Student: A tyrosine stands out on one helix of this site, among arginines, leucines and valines. It belongs to the target, a VRR-NUC domain protein from environmental samples, and the binder is a nanobody, numbered sequentially along its chain.

Target: MRENFVEKKLKLAAESFRGVAIKFVSPSLTGVPDRIVILPKGKICFVELKAPRRKPSKMQRYVLRKLYRLGARVAVVDNVVTAKRLIEVLIR

Starting nanobody: DVQLVESGGGLVQPGGSLRLSCAASESYFIFLTMAWYRQGPGEQRELVAVIVTGGDTDYADSVKGRFTISRDNAKNMVYLLMSNLRPEDTAVYYCNREAGGPWGQGTQVTVSS

In silico complex, binder last:
């Protein structure tokens, strides 16, 4: 329930800057981040959404670290304030 | 649950500099948005600086140009470099996840002549 609220706020924040926060699904890889945020000028971040105080699973952390080592921007977001902050900072 | 320990506070004269440190216990630290907060005597806790994944930062207006937040992902550390300190910067400084809790003990910074 709280995760869905954070998801909604992330999407609204991205859309307010003419971006998107789209669902990310991979049939072949378990533990991919929940969302891809894409903002103008090719600003991209993979986002793992969690309910407050929930940490990513071991598999999710493995995938996040793999994406990070490949040079992708990767975030764990578990609250509305952080969701909005990420977008506001990323757009700059 | 990420455990965070603040250190590096102390007594410093106006115009001085100080570097605060925040040690994180969890390996997924590098994916978290981290922040420094402060609470002065009789005041509410306020956000001072934020660092998101990828290294981008944001600051409270009162500290822009004087404070620098940074992180060392290899060491699971977040830092706050404070320059040109003023008496109004006197506070207990806390490291936390943005919009987070529970709070640690913090580290006291006192700016006094």
């Amino acid at each position: 329930m709280r995760e869905n609220f954070v998801e909604k706020k992330l999407k609204l924040a991205a859309e307010s800057f003419r971006g998107v926060a789209i669902k990310f699904v991979s049939p072949s890889l378990t533990g991919v981040p929940d969302r891809i945020v894409i903002l103008p000028k090719g600003k991209i971040c993979f986002v793992e959404l969690k309910a407050p105080r929930r940490k990513p699973s071991k598999m999710q952390r493995y995938v996040l670290r793999k994406l990070y080592r490949l040079g992708a921007r990767v975030a764990v977001v578990d609250n509305v304030v952080t969701a909005k902050r990420l977008i506001e900072v990323l757009i700059r | 649950d990420v455990q965070l320990v603040e250190s590096g506070g102390g007594l410093v004269q106006p115009g001085g500099s100080l570097r605060l440190s925040c040690a994180a216990s969890e390996s997924y630290f590098i994916f978290l948005t981290m922040a420094w907060y402060r609470q002065g005597p009789g005041e509410q806790r306020e956000l001072v600086a934020v660092i998101v994944t990828g290294g981008d930062t944001d600051y409270a207006d009162s500290v822009k140009g004087r404070f620098t937040i940074s992180r060392d992902n290899a060491k699971n550390m977040v830092y706050l470099l404070m320059s040109n300190l003023r008496p109004e910067d006197t506070a207990v400084y806390y490291c936390n996840r943005e919009a987070g809790g529970p709070w640690g003990q913090g580290t006291q910074v006192t700016v006094s002549s």

Tutor: That tyrosine is the target's Y68. All the structures and effects we discuss come from computational predictions of the interface, not from measurements. Each round is compared with the incumbent, the best design so far.

Student: What does F31W do in the nanobody's CDR1?

Tutor: Predicted binding is essentially unchanged, so the starting design stays. Both rings nestle against the target's L64, R65, Y68, V74, A75 and V76, with a backbone hydrogen bond to V76. The patch seems to accommodate either aromatic.

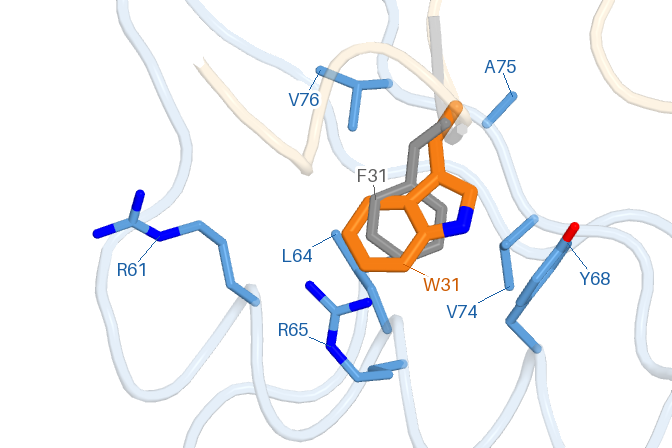
F31W beside target L64, R65, Y68 and V76, with the old side chain gray, the new one orange and target residues blue. Dashes in these pictures mark polar contacts in a single prediction; the text follows the consensus of the predictions, so the two can differ.

Student: And V50W, in CDR2?

Tutor: The modelled interaction gets weaker. Tryptophan touches the target's R85 as valine does, but the binder's D58 loses its salt bridge to that arginine. The bulk may disturb its neighbors.

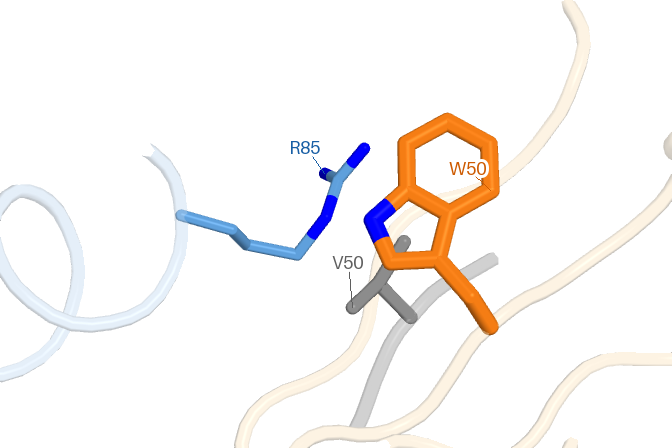
V50W with target R85.

Student: How does A99L fare in CDR3?

Tutor: It is predicted to impair binding. Leucine keeps alanine's contact with the target's V81 and adds N79, so the contacts don't explain the decline.

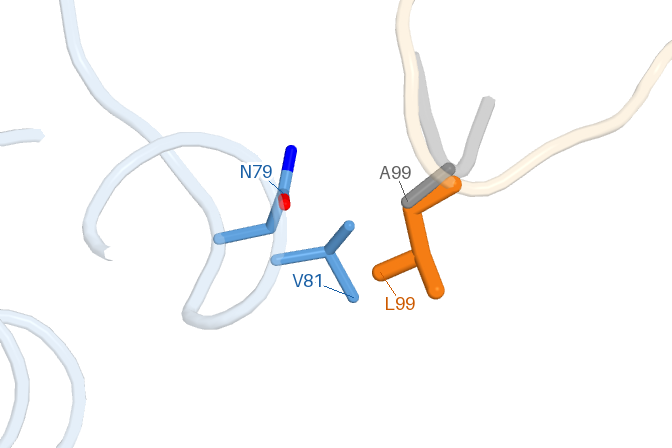
A99L with target N79 and V81.

Student: What about E98F, next door?

Tutor: The modelled interaction becomes much weaker. Glutamate forms a salt bridge with the target's R85 and a backbone hydrogen bond to N79. Phenylalanine loses both, though it lies against V81, T82 and R85 and bonds to T82 through its backbone. A ring is probably a poor substitute for that charge pairing.

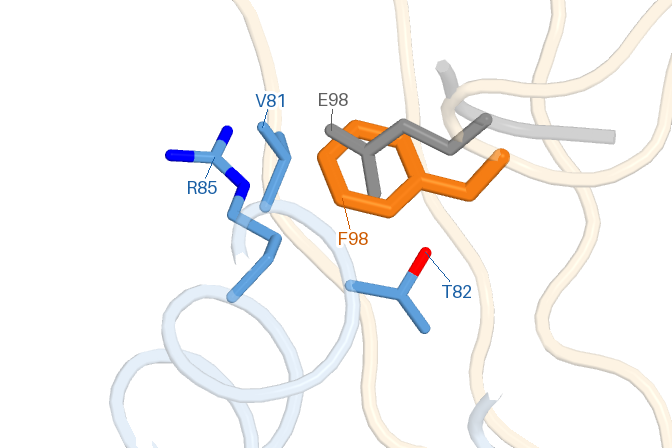
E98F with target V81, T82 and R85.

Student: Back in CDR2, what follows from V52D?

Tutor: It is predicted to impair binding severely. Valine rests on the target's L86 and V89, whereas the aspartate variant cannot be placed reliably. Burying a charge against those hydrocarbon side chains is likely costly.

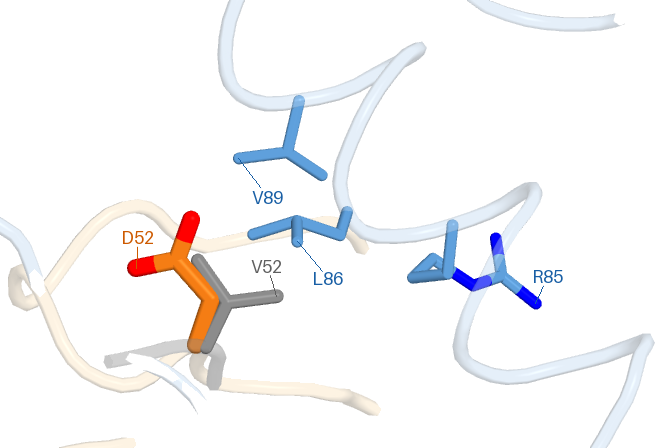
V52D laid onto the earlier design's pose, with target R85, L86 and V89.

Student: And D58S?

Tutor: The modelled interaction holds about level. Aspartate pairs with the target's R85 and R92, while serine only grazes V89 and R92. Those salt bridges may be worth little, although a new one between binder E26 and target K55 could compensate.

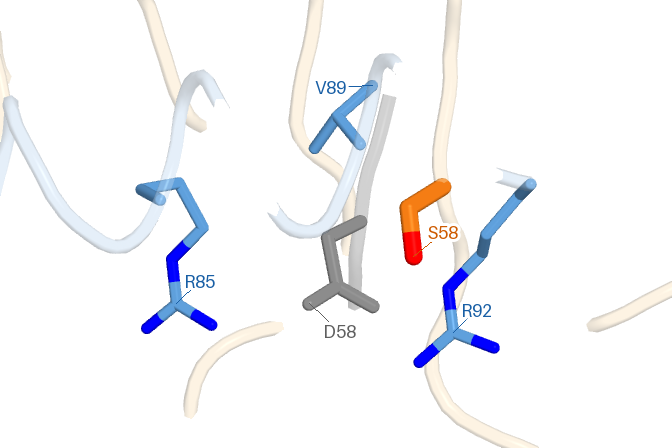
D58S with target R85, V89 and R92.

Student: What happens with E98T?

Tutor: Predicted binding gets weaker. Threonine touches the target's N79 but gives up V81 and the R85 salt bridge. Both replacements at this position remove the charge and do worse, which suggests that it matters.

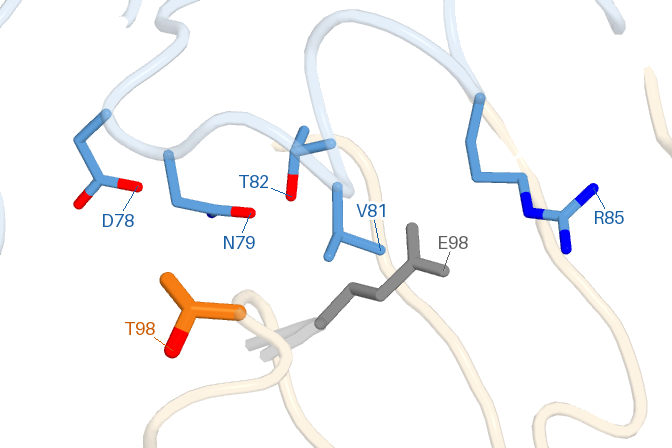
E98T with target N79, V81 and R85.

Student: What does I30V do in CDR1?

Tutor: It makes little difference to predicted binding. Valine leans on the target's Y68 just as isoleucine does, so the extra carbon appears dispensable.

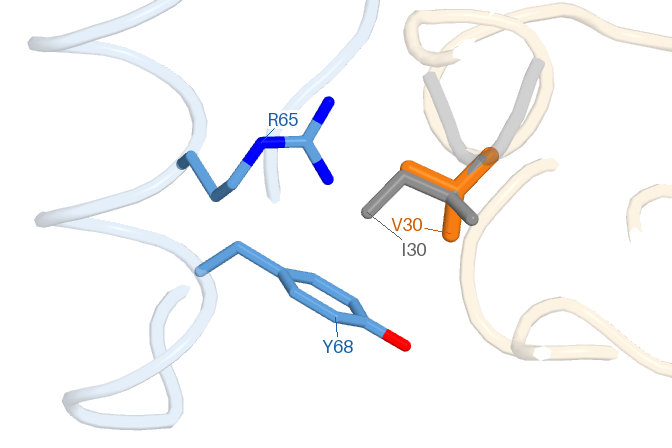
I30V with target R65 and Y68.

Student: And F31Q?

Tutor: The modelled interaction weakens sharply. The backbone hydrogen bond to the target's V76 survives, but the ring's packing across the patch disappears, and binder I30 loses Y68. A flexible, polar amide apparently cannot replace a broad aromatic face.

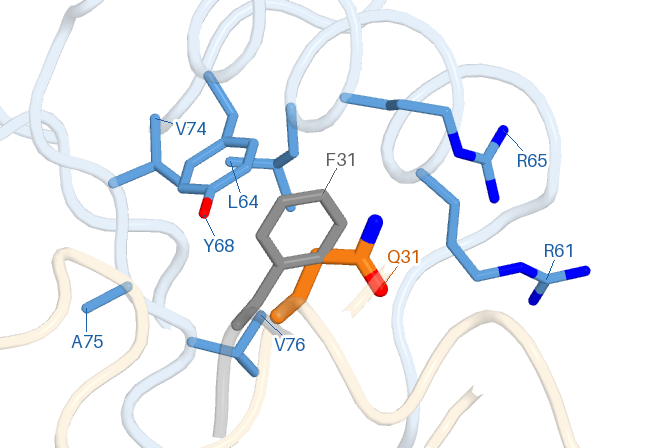
F31Q with target L64, R65, Y68 and V76.

Student: How does R97N turn out in CDR3?

Tutor: It is predicted to impair binding greatly. Arginine forms a salt bridge with the target's D78, whereas asparagine just brushes D78, N79 and T82. The binder's E98 also slips off V81 and R85, so the harm may come through the surrounding loop.

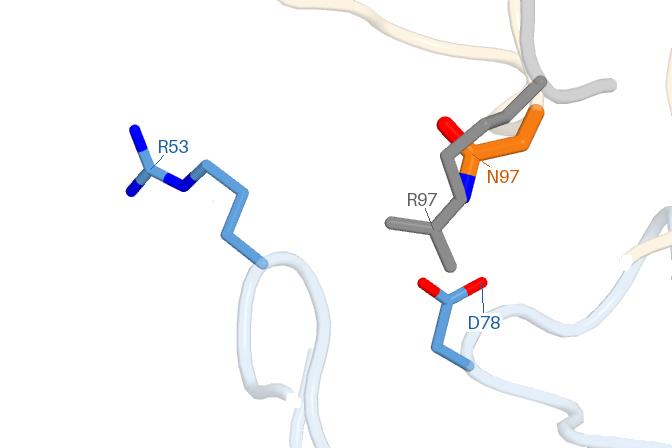
R97N with target R53 and D78.

Student: What about F31V?

Tutor: Predicted binding is far weaker. The model finds no dependable arrangement for the complex, so there are no new contacts to compare. Valine is hydrophobic, but presumably too small to span the patch that phenylalanine and tryptophan cover.

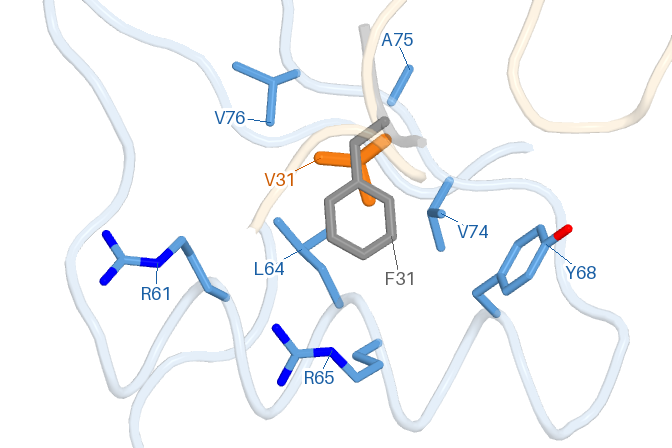
F31V with target L64, R65, Y68 and V76.

Student: Next is a pair, Y28H/R97I, in CDR1 and CDR3.

Tutor: Together they leave the modelled interaction about as strong. Histidine keeps tyrosine's contacts with the target's K55, P56 and R61, isoleucine makes no lasting contact, and binder E26 gains a salt bridge to K55. The mutations' effects can't be separated, but losing the D78 bridge need not be costly. Unlike with R97N, binder E98 keeps its packing, which may explain the contrast.

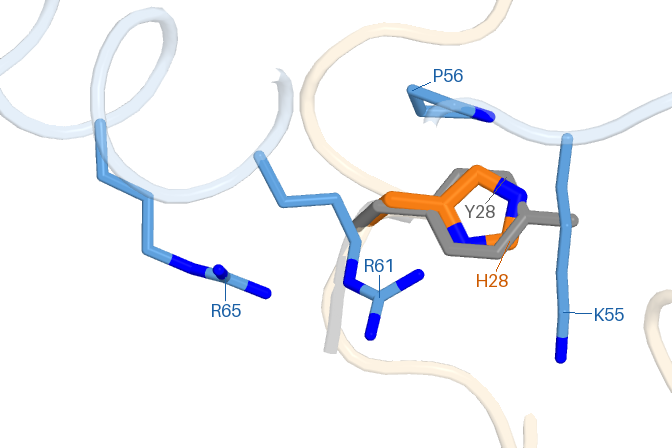
Y28H with target K55, P56 and R61.

Student: And D58M?

Tutor: Predicted binding hardly shifts. Methionine trades the salt bridges for packing against the target's E88, V89 and R92. Since serine is tolerated too, this position seems permissive.

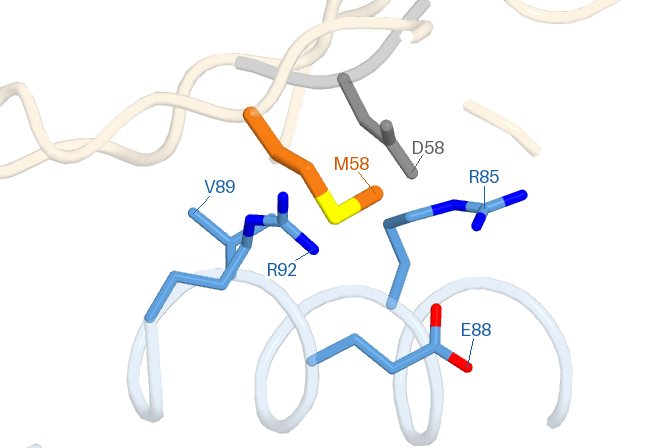
D58M with target E88, V89 and R92.

Student: What does V52I do?

Tutor: It is predicted to improve binding, and this design becomes the incumbent. Isoleucine keeps the target's L86 and V89 and also reaches L90. One more carbon probably fills this hydrophobic surface better.

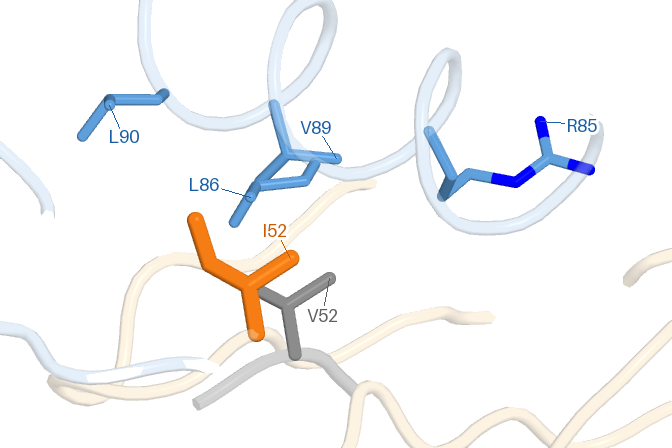
V52I with target L86, V89 and L90.

Student: From there, what about I52F/D56S, both in CDR2?

Tutor: The modelled interaction gets weaker, so the V52I design stays. Phenylalanine touches the target's R85, L86 and V89 but misses L90, and serine touches V89 without aspartate's salt bridge to R73. Binder T53 also loses its packing against V74 and A75. Either mutation, or both, could be responsible.

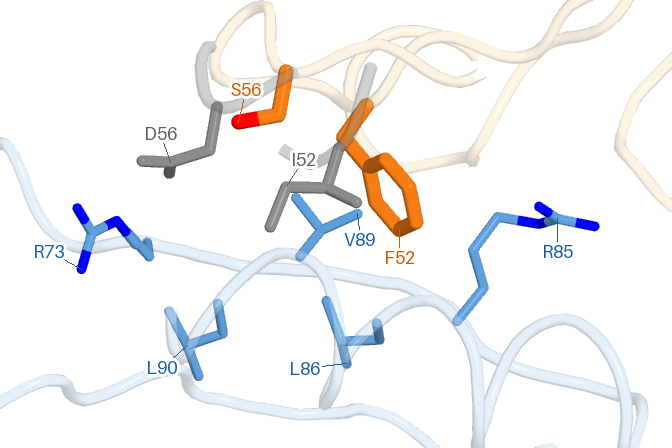
I52F/D56S with target R73, L86, V89 and L90.

Student: And Y28W?

Tutor: There is no appreciable change in predicted binding. The larger ring meets the same K55, P56 and R61 on the target, and its added area seems to bring nothing.

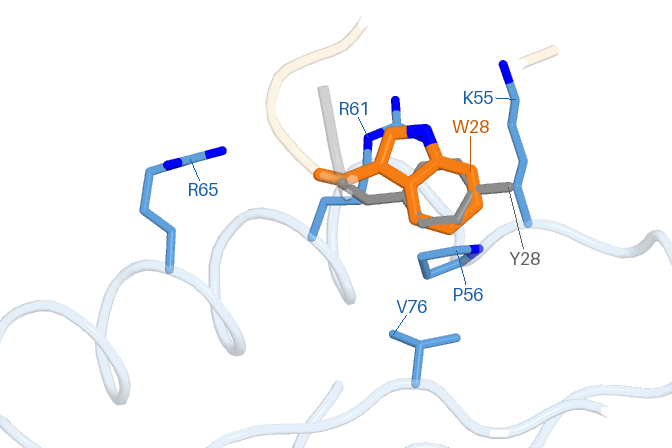
Y28W with target K55, P56 and R61.

Student: How does D56N fare?

Tutor: The modelled interaction gets stronger, and the mutation joins V52I in the incumbent. The salt bridge to the target's R73 becomes a hydrogen bond, which alone doesn't explain the gain. Perhaps a neutral amide is cheaper to strip of water while still engaging the arginine.

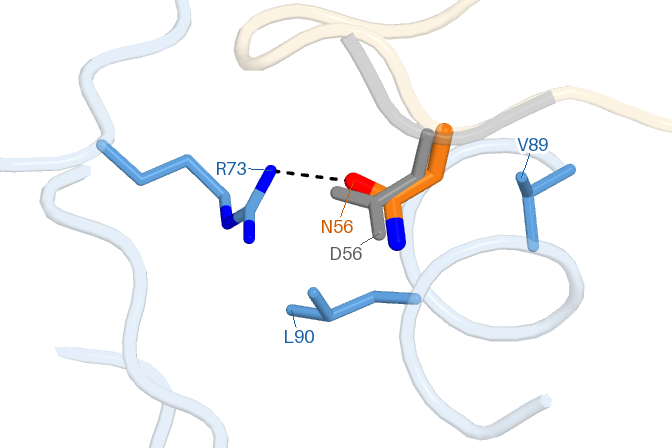
D56N with target R73, V89 and L90.

Student: What about Y28D/G101P, in CDR1 and CDR3?

Tutor: The pair is predicted to improve binding, and both are carried forward. Aspartate gives up the target's K55, keeps P56 and R61, and adds a salt bridge to R61. Glycine only skims the target's R53, and proline has no consistent contact, though it may stiffen the loop. Neither mutation appears alone, so neither can take the credit.

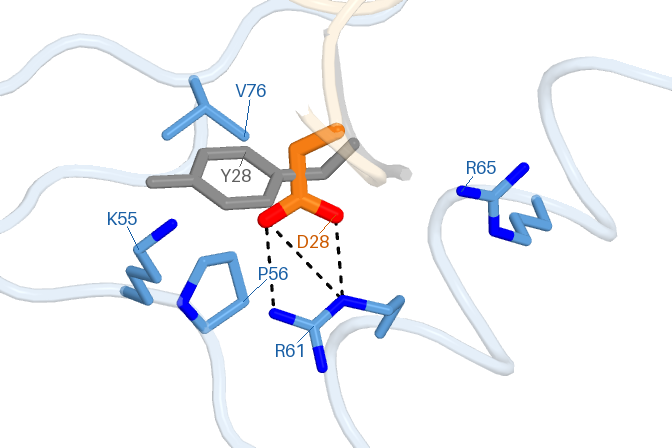
Y28D with target K55, P56 and R61.

Student: Which design is best overall?

Tutor: The one carrying Y28D/V52I/D56N/G101P. Its predicted binding is far stronger than the starting design's, and its interface is modelled with confidence.

Final nanobody: DVQLVESGGGLVQPGGSLRLSCAASESDFIFLTMAWYRQGPGEQRELVAVIITGGNTDYADSVKGRFTISRDNAKNMVYLLMSNLRPEDTAVYYCNREAGPPWGQGTQVTVSS

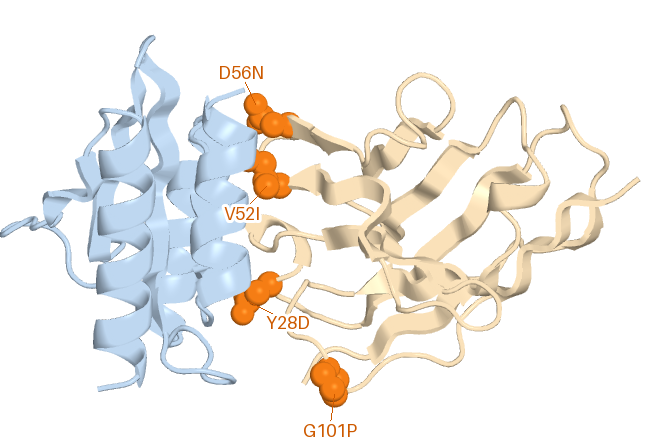
The whole final complex, with the target pale blue, the binder pale orange and the side chains that differ from the start as orange spheres.

Student: So what does this target want from a binder?

Tutor: The predictions favor two hydrophobic anchors. Binder position 31 needs an aromatic ring on the target patch around L64, Y68 and V76, and position 52 does best with isoleucine against L86, V89 and L90. Around them, the models prefer glutamate at 98 facing the target's R85, asparagine at 56 facing R73, and aspartate at 28 facing R61, this last supported only together with proline at 101.

Binder position 58 is tolerant, and 30 takes isoleucine or valine. Arginine is a safe choice at 97, although its salt bridge does not appear essential. The predictions argue against glutamine or valine at 31, aspartate at 52, asparagine at 97, losing the acid at 98, and added bulk at 50 or 99.